# Side-chain replacements in a minibinder against a Phyllobacteriaceae histidine kinase

The target was a histidine kinase from Phyllobacteriaceae, and the sequence used may represent a single domain of it. The site lay along one target helix and the loops around it.

Target sequence: MGKPLVLVVDDEALIALDMESTLSEAGFAVALAATCSQAKRFLADHTPAAAILDVRLSDGETVDAAKTLAARAVPFVVYSGLGVEETHEAFSPGVRVMKPAGPAEVVRALKAMTAGQQKMTG

Starting minibinder, 69 residues long: SAAERAELIRRIRAYGIRIGLRWVREQGDADALRRLIRSKRSFYEILEGRPEEELREHLRRFRRRAERQ

The predicted pose of the binder on its target:
């Protein structure tokens, strides 16, 4: 019944809000976290169906969130202007979408990752 | 055209300000306005990198959201 929940971790307010609008139109529920601390608190209490991570926030890099999502087999998109060699190894399980690519490309990546996951239990 | 592209970006930014200020009011986080102001440059860079058709879709999304309760 409920929509799959996506965690969006980005401290750029208008980027996060545009992503939320795009995901909502695509049929996802959305939680926003603007800091690594907020993301950590969310993940302590919830496991989302997928996540979108910016790499660098005001309180550090989202390395711990990436490790937690990978450990829980939660797919995630790394949405950043940074290349593979510029990011921590913890982000390597994520699918990369480079800024300035628009949120439609992020949603396409999420749908591809979550469509396969939804069918595995059936 | 360059003029049409600039107008799309201007309109997206105008709706973005309305949406962002509503979001700031909803937060209850003292830092929310600072985060909104900080996002201006990154948001602008994303818009500048998008084709016109994607800017039109962006404008539609932001207009719809700005008009929502």
């Amino acid at each position: 019944m409920g929509k799959p929940l996506v965690l969006v971790v980005d401290d750029e307010a208008l980027i996060a809000l545009d992503m939320e609008s795009t995901l909502s139109e695509a049929g996802f529920a959305v939680a926003l976290a603007a800091t690594c601390s907020q993301a950590k608190r969310f993940l302590a209490d919830h496991t989302p169906a997928a996540a979108i991570l910016d790499v660098r926030l005001s309180d550090g890099e989202t390395v711990d969130a990436a490790k937690t999502l990978a450990a829980r087999a939660v797919p995630f998109v790394v949405y950043s202007g940074l290349g593979v060699e510029e990011t921590h190894e913890a982000f390597s399980p994520g699918v990369r979408v480079m800024k300035p690519a628009g949120p439609a490309e992020v949603v396409r990546a999420l749908k591809a990752m979550t469509a396969g996951q939804q069918k595995m239990t059936g | 055209s360059a003029a049409e592209r600039a107008e799309l970006i201007r309109r997206i930014r105008a709706y973005g300000i309305r949406i962002g200020l509503r979001w700031v009011r909803e937060q209850g986080d003292a830092d929310a306005l600072r985060r909104l102001i900080r996002s201006k440059r990154s948001f602008y860079e994303i818009l500048e990198g998008r084709p016109e058709e994607e800017l039109r879709e962006h404008l539609r999304r932001f207009r719809r959201r700005a008009e929502r309760q």

The target helix presented nonpolar Ala13, Leu14, Ile15 and Leu17 alongside acidic Asp18, Glu20 and Glu25, with the loop around Pro100 nearby. Every structure and binding outcome described here was computed rather than measured.

Each candidate was made from the best design so far, called the reference, and compared with it. Residues belong to the binder unless identified as the target's.

## Candidate 1: p.Phe43Tyr and p.His58Lys

Phe43, in helix 2, rested on target Leu14, while His58, in helix 3, hydrogen-bonded to target Asp18. The predicted effect of the pair on binding was an improvement, and both replacements were kept.

Tyr43 still met target Leu14, reached target Ile15 and hydrogen-bonded to target Asp18. Lys58 formed a salt bridge with that aspartate, while Arg61 lost its own. A hydroxyl and a positive charge probably suited the carboxylate, although neither replacement was tested alone.

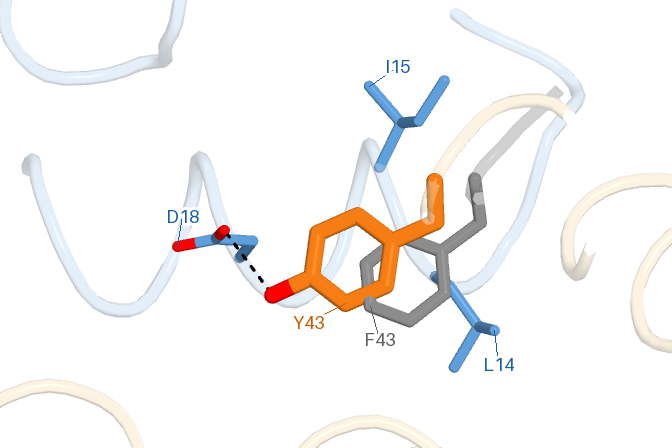
Close-up of p.Phe43Tyr, with the old side chain gray, the new one orange, and target Leu14, Ile15 and Asp18 blue. Dashes in these pictures mark polar contacts in a single prediction; the discussion ignores those that don't recur across predictions.

## Candidate 2: p.Gly16Ala and p.Ile46Gln

Gly16, in helix 1, grazed target Leu14 and Leu17, and Ile46, in helix 2, lay against target Ile15 and Pro100. The replacements produced tighter predicted binding, and both entered the reference.

Gln46 hydrogen-bonded to the target's Tyr79 and Ala101 backbone and touched its Gly102, while Ala16 remained peripheral. The amide may have found polar partners, and alanine may have steadied the helix, but their contributions could not be separated.

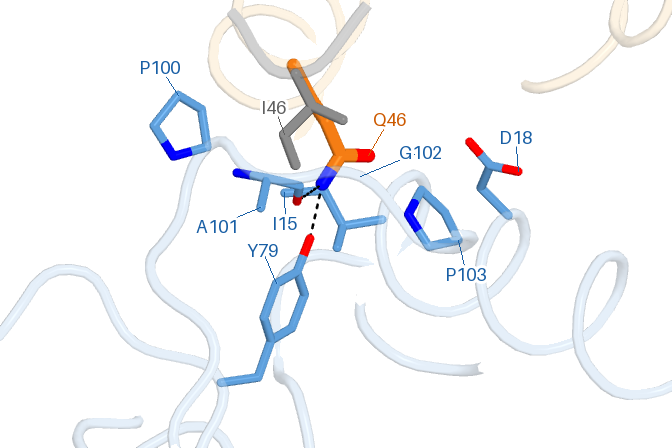
The p.Ile46Gln replacement beside target Ile15, Tyr79, Pro100, Ala101 and Gly102.

## Candidate 3: p.Gln46Pro

Gln46 linked helix 2 to target Tyr79, Ala101 and Gly102. The model suggested that proline left affinity far lower than before, so glutamine stayed.

The binder could no longer be placed reliably. Proline lacks both the side-chain amide and a backbone NH, so it probably removed hydrogen bonds and distorted the helix.

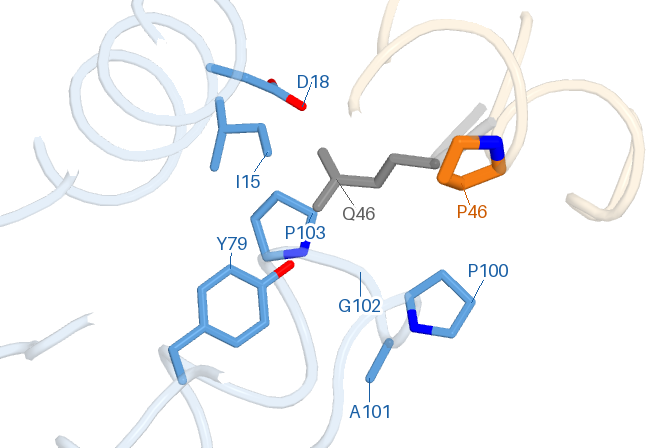
The p.Gln46Pro replacement beside target Tyr79, Ala101 and Gly102.

## Candidate 4: p.Gly20Arg and p.Arg61Lys

Gly20, in helix 1, brushed target Leu17, and Arg61, in helix 3, leaned on target Glu25. The computed effect on binding was a large reduction, and neither replacement was kept.

No dependable binding arrangement emerged. Arginine may have been too bulky at position 20, though the shorter lysine at 61 could also have contributed.

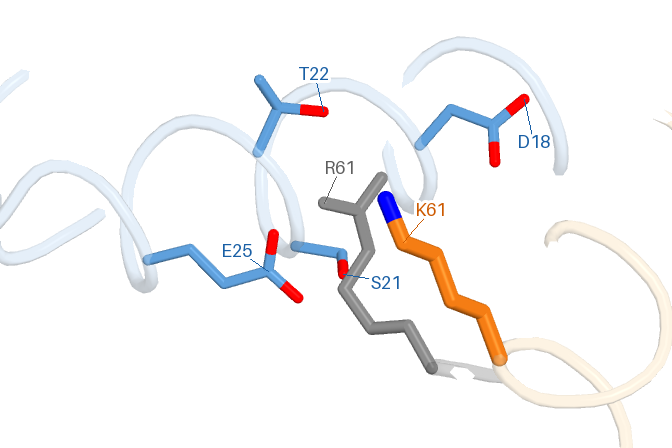
The p.Arg61Lys replacement near target Asp18, Ser21, Thr22 and Glu25.

## Candidate 5: p.Gly20Ala

Gly20, only just in reach of target Leu17, received a methyl group. This produced tighter modelled binding, and Ala20 was carried forward.

Ala20 only skimmed target Leu14 and Leu17, but neighboring Ile19 now settled against the latter. Alanine favors a helix more than glycine does, which may have helped position helix 1 without crowding it.

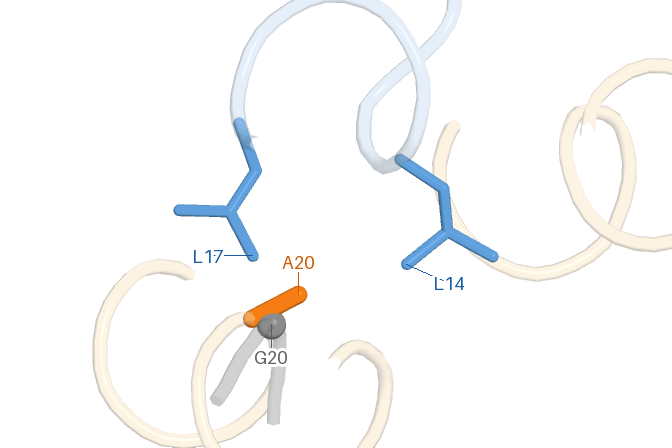
The p.Gly20Ala replacement with target Leu14 and Leu17.

## Candidate 6: p.Leu36Met and p.Phe62Met

Leu36, in helix 2, covered target Ala13 and Leu14, and Phe62, in helix 3, lay over target Asp18 and Ser21. The model put affinity far lower than before, and the reference stood.

Met36 touched only target Ala13, and Met62 scarcely reached target Asp18, which also lost its hydrogen bond from Tyr43 and its packing with Lys58. Flexible methionines may have filled these spaces less well than the branched chain and the ring.

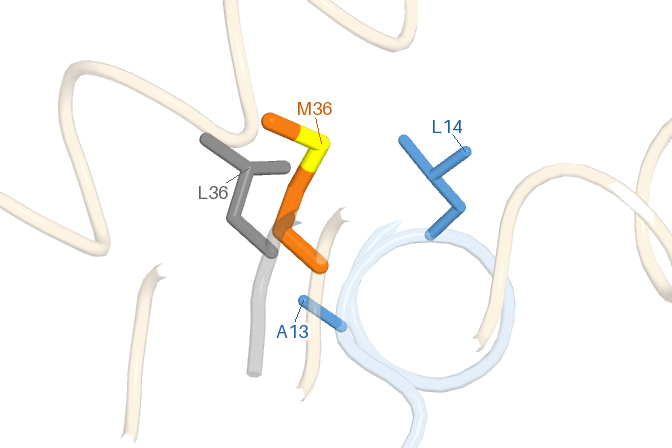
The p.Leu36Met replacement with target Ala13 and Leu14.

## Candidate 7: p.Gln46Ile and p.Arg65Glu

Gln46 hydrogen-bonded to target Tyr79, and Arg65, in helix 3, formed a salt bridge with target Glu20. The predicted effect on binding was a large reduction, and the pair was dropped.

Ile46 returned to target Ile15 and Pro100, while Glu65 had no lasting partner. Losing both polar links, and placing an acid near another acid, probably outweighed the regained packing.

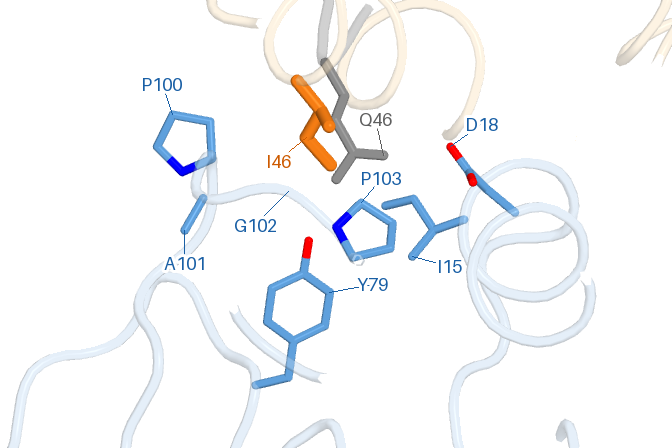
The p.Gln46Ile replacement near target Ile15, Tyr79 and Pro100.

## Candidate 8: p.Ile19Tyr and p.Arg35Thr

Ile19, in helix 1, contacted target Leu17, and Arg35, in helix 2, lay along target Asp11 and Ala34. The pair produced essentially unaltered predicted binding and was not adopted.

Tyr19 still met target Leu17. Thr35 touched target Asp11 and Ala13, making a backbone-to-backbone hydrogen bond with the latter. Elsewhere, Arg61 and Arg65 gained contacts while Leu36 and Phe62 lost some, so the changes may have cancelled out.

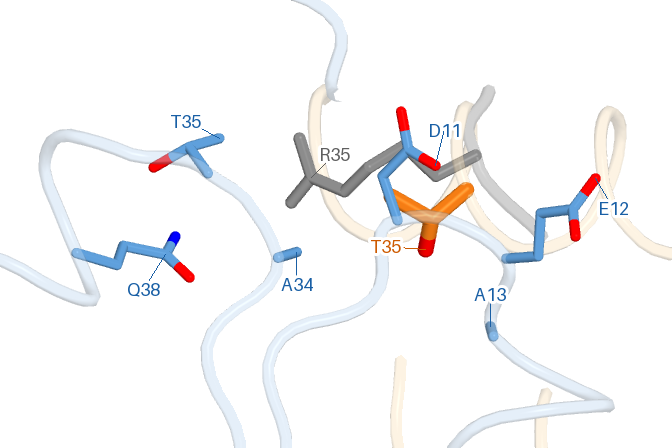
The p.Arg35Thr replacement near target Asp11, Ala13 and Ala34.

## Candidate 9: p.Lys40Met

Lys40, in helix 2, rested against target Leu14. The model suggested that methionine left affinity lower than before, so lysine stayed.

Met40 touched the same leucine, so the contacts did not explain the result. Losing a positive charge near an acidic site was one possible cause.

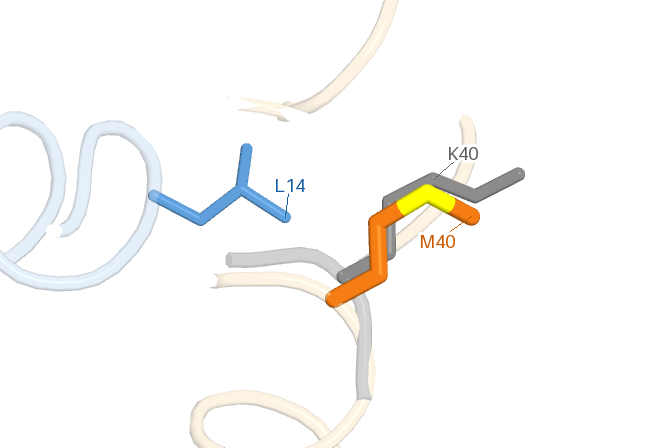
The p.Lys40Met replacement with target Leu14.

## Candidate 10: p.Arg65Glu

Arg65, the salt-bridge partner of target Glu20, was now replaced alone. The computed effect on binding was a large reduction, and arginine was retained.

The prediction gave no trustworthy placement for the binder. Reversing the charge probably turned attraction into repulsion, and could by itself have accounted for candidate 7.

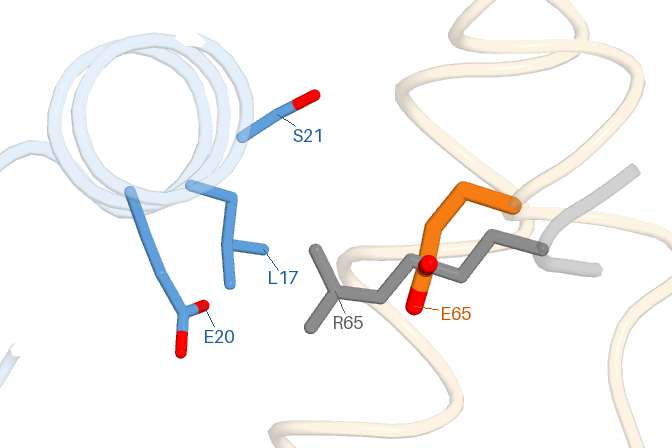
The p.Arg65Glu replacement near target Leu17, Glu20 and Ser21.

## Candidate 11: p.Trp23Tyr and p.Phe62Gln

Trp23, in helix 1, spanned target Ala13 and Leu32, while Phe62 covered target Asp18 and Ser21. The replacements produced weaker predicted binding and were set aside.

Tyr23 met target Leu17 instead, and Gln62 only grazed target Asp18. Ile19 and Leu36 lost their nonpolar contacts, although Ser42 and Gln46 reached target Ile15. The smaller, more polar side chains probably covered the target helix less well.

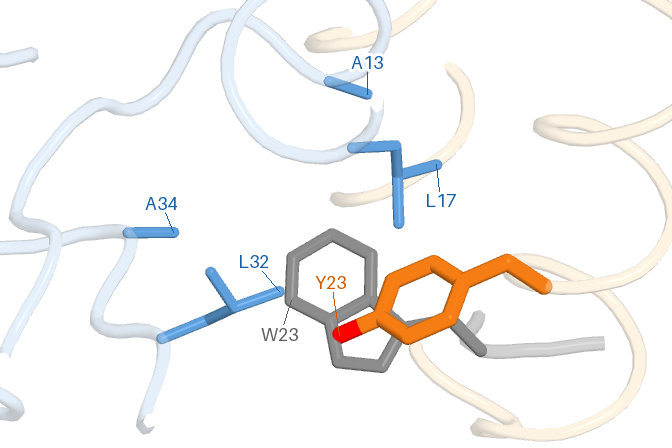
The p.Trp23Tyr replacement with target Ala13, Leu17, Leu32 and Ala34.

## Candidate 12: p.Ile19Val

Ile19 sat against target Leu17. With valine there, modelled affinity was lower than before, and isoleucine stayed.

Val19 hardly reached that leucine, and Phe62 lost contact with target Ser21. Since the larger tyrosine had kept the leucine contact in candidate 8, position 19 seemed to need sufficient reach.

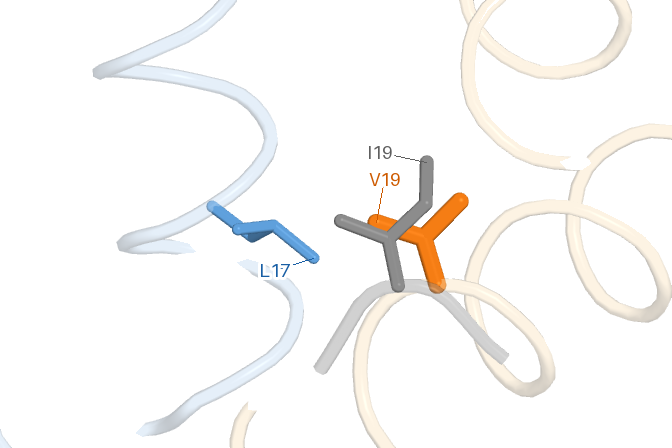
The p.Ile19Val replacement with target Leu17.

## Candidate 13: p.Arg50Tyr

Arg50, in the loop after helix 2, touched target Gly102. The predicted effect of tyrosine on binding was an improvement, and this candidate became the reference.

Tyr50 lay against target Pro103 and hydrogen-bonded to target Asp18, while Lys58 gained a hydrogen bond to target Thr22. Tyrosine probably suited this spot by offering a ring to the proline and a hydroxyl to the carboxylate.

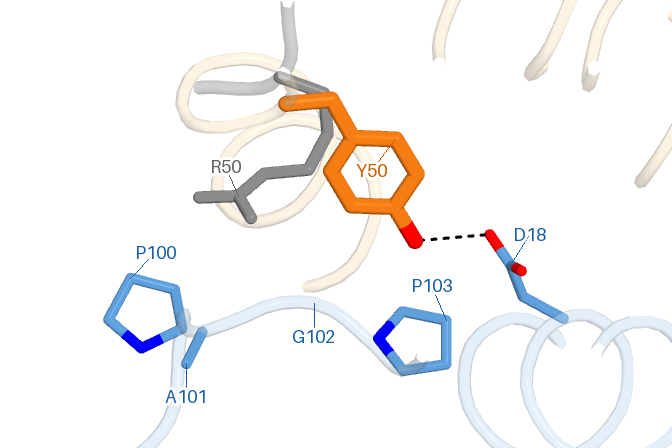
The p.Arg50Tyr replacement near target Asp18, Gly102 and Pro103.

## Candidate 14: p.Gly49Arg and p.Phe62Arg

Gly49, at the end of helix 2, had no persistent target contact, whereas Phe62 covered target Leu17, Asp18 and Ser21. The pair produced much weaker predicted binding and was discarded.

Arg49 reached target Pro100, and Arg62 formed a salt bridge with target Asp18. However, Tyr43 lost its hydrogen bond to that aspartate, and Ile19 and Leu36 lost packing. The new contacts apparently did not repay those losses.

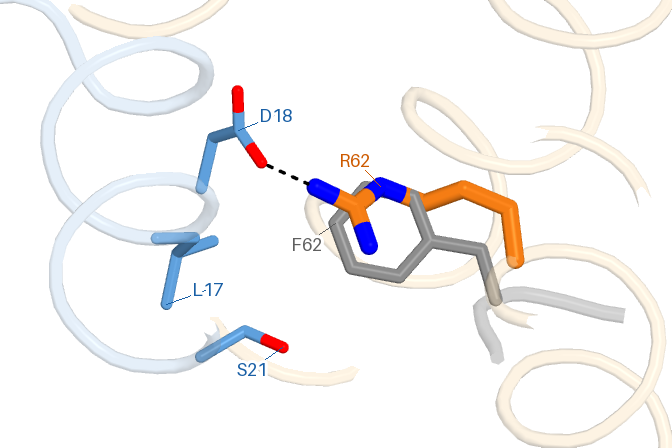
The p.Phe62Arg replacement with target Leu17, Asp18 and Ser21.

## Candidate 15: p.Phe62Arg

Phe62, lying over target Leu17, Asp18 and Ser21, was replaced alone. The model suggested that arginine left affinity far lower than before, so phenylalanine stayed.

Arg62 again paired with target Asp18, but Tyr43 and Tyr50 both lost their hydrogen bonds to it, and Ile19 left target Leu17. Arginine probably competed for an already well-served carboxylate while giving up the ring's packing.

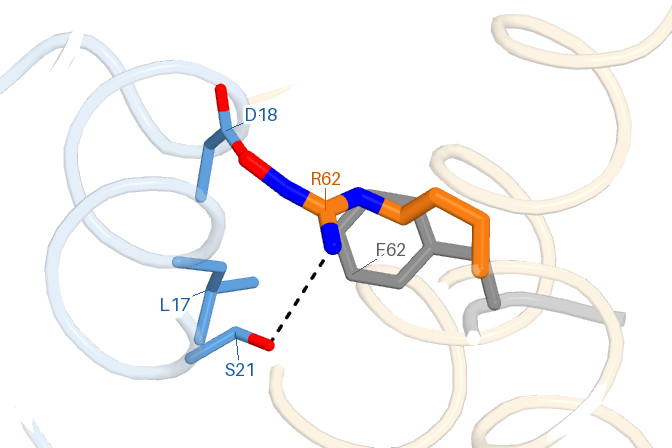
Close-up of p.Phe62Arg beside target Leu17, Asp18 and Ser21.

## Candidate 16: p.Arg34Asp and p.Pro51Ser

Neither Arg34, in helix 2, nor Pro51, in the following loop, touched the target consistently. The computed effect of replacing them was a reduction in binding, and the reference stood.

The new residues also lacked stable contacts, leaving the result unexplained by the interface. A less positive binder or a looser loop may have been responsible.

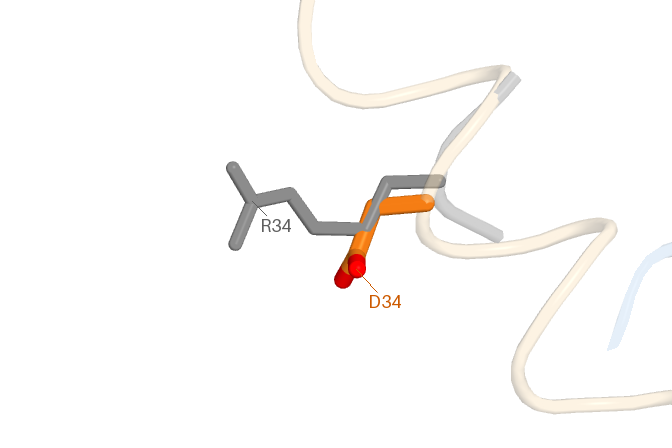
The p.Arg34Asp replacement, with no target residue close enough to be drawn.

## Candidate 17: p.Ala2Pro and p.Phe62Arg

Ala2, at the start of helix 1, had no regular target partner, while Phe62 met target Leu17, Asp18 and Ser21. The replacements produced much weaker modelled binding, and neither was kept.

Pro2 made no lasting contact. Arg62 paired with target Asp18 and hydrogen-bonded to target Ser21, but the losses seen in candidate 15 recurred, so arginine was the likely cause.

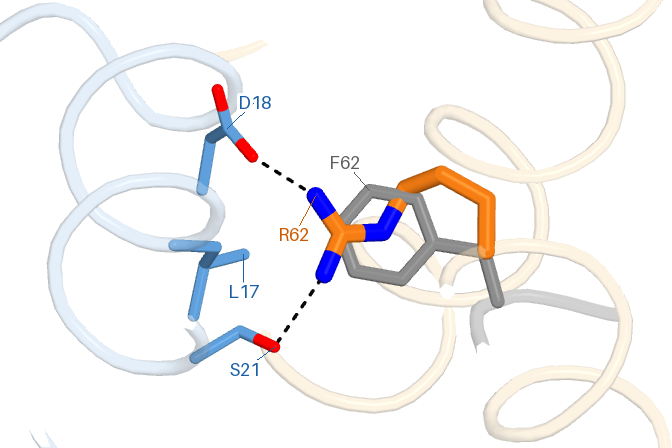
The p.Phe62Arg replacement near target Leu17, Asp18 and Ser21.

## Candidate 18: p.Leu36Val and p.Gly49Arg

Leu36 rested on target Ala13, and Gly49 had no settled contact. The model placed affinity lower than before, and the pair was not adopted.

Val36 touched target Ala13 and Leu14, Arg49 met target Pro100, and Gln46 bonded to the backbone of target Ala101. These gains did not explain the decline. Valine's weaker helix preference, or the loss of a helix-ending glycine, may have strained the binder.

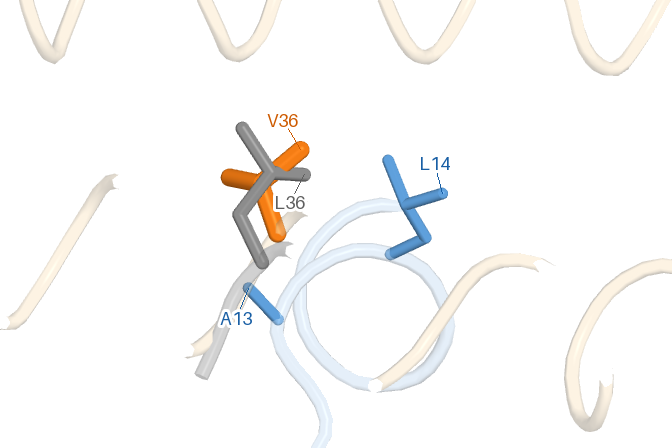
The p.Leu36Val replacement with target Ala13 and Leu14.

## Candidate 19: p.Glu45Phe

Glu45, in helix 2, made only glancing contact with target Pro100. The predicted effect of phenylalanine on binding was a large reduction, so glutamate stayed.

Phe45 lay against that proline, and Gln46 gained a hydrogen bond to the backbone of target Ala101, so the contacts offered no explanation. A bulky nonpolar ring may have been poorly suited to the interface edge.

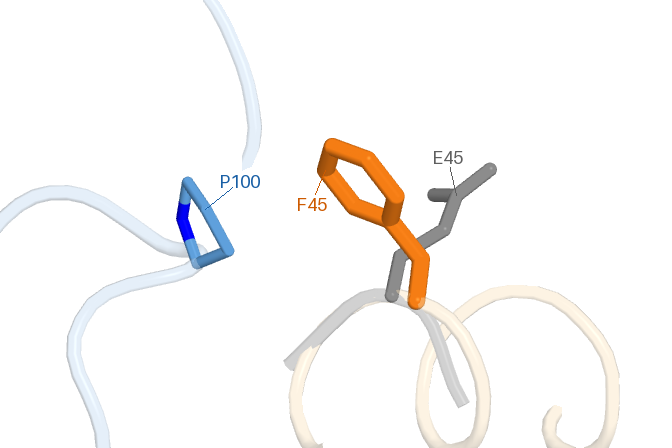
The p.Glu45Phe replacement with target Pro100.

## The final design

Candidate 13 was the best overall, with predicted binding far better than that of the starting design. It carried p.Gly16Ala, p.Gly20Ala, p.Phe43Tyr, p.Ile46Gln, p.Arg50Tyr and p.His58Lys.

Final sequence: SAAERAELIRRIRAYAIRIALRWVREQGDADALRRLIRSKRSYYEQLEGYPEEELREKLRRFRRRAERQ

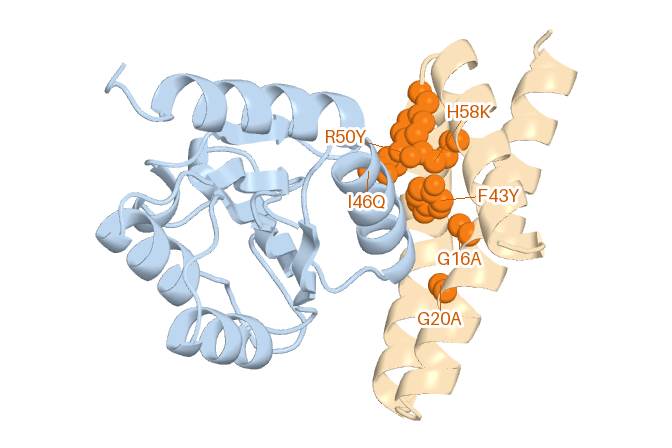
The whole final complex, with the target pale blue, the binder pale orange and the side chains that differ from the start as orange spheres.

## What this target wanted from a binder

The predictions favored surrounding target Asp18 with hydroxyls from Tyr43 and Tyr50, a positive charge from Lys58 and the ring of Phe62. They also favored a positive residue at 65, opposite target Glu20. In the final model, Arg61 paired with target Glu25, while Gln46 and Ser42 hydrogen-bonded to target Tyr79 and Glu12, respectively.

Over the target's nonpolar Ala13, Leu14, Leu17 and Leu32, the favored design placed Ile17, Ile19, Trp23 and Leu36, supported by Ser39 and Lys40. Small, helix-forming alanine suited position 20 and possibly 16.

The predictions argued against proline at 46, an acid at 65, arginine at 62, valine at 19, methionine at 40 and phenylalanine at 45. Every candidate that gave up the ring at 62 fared worse, and added contacts alone did not ensure tighter predicted binding.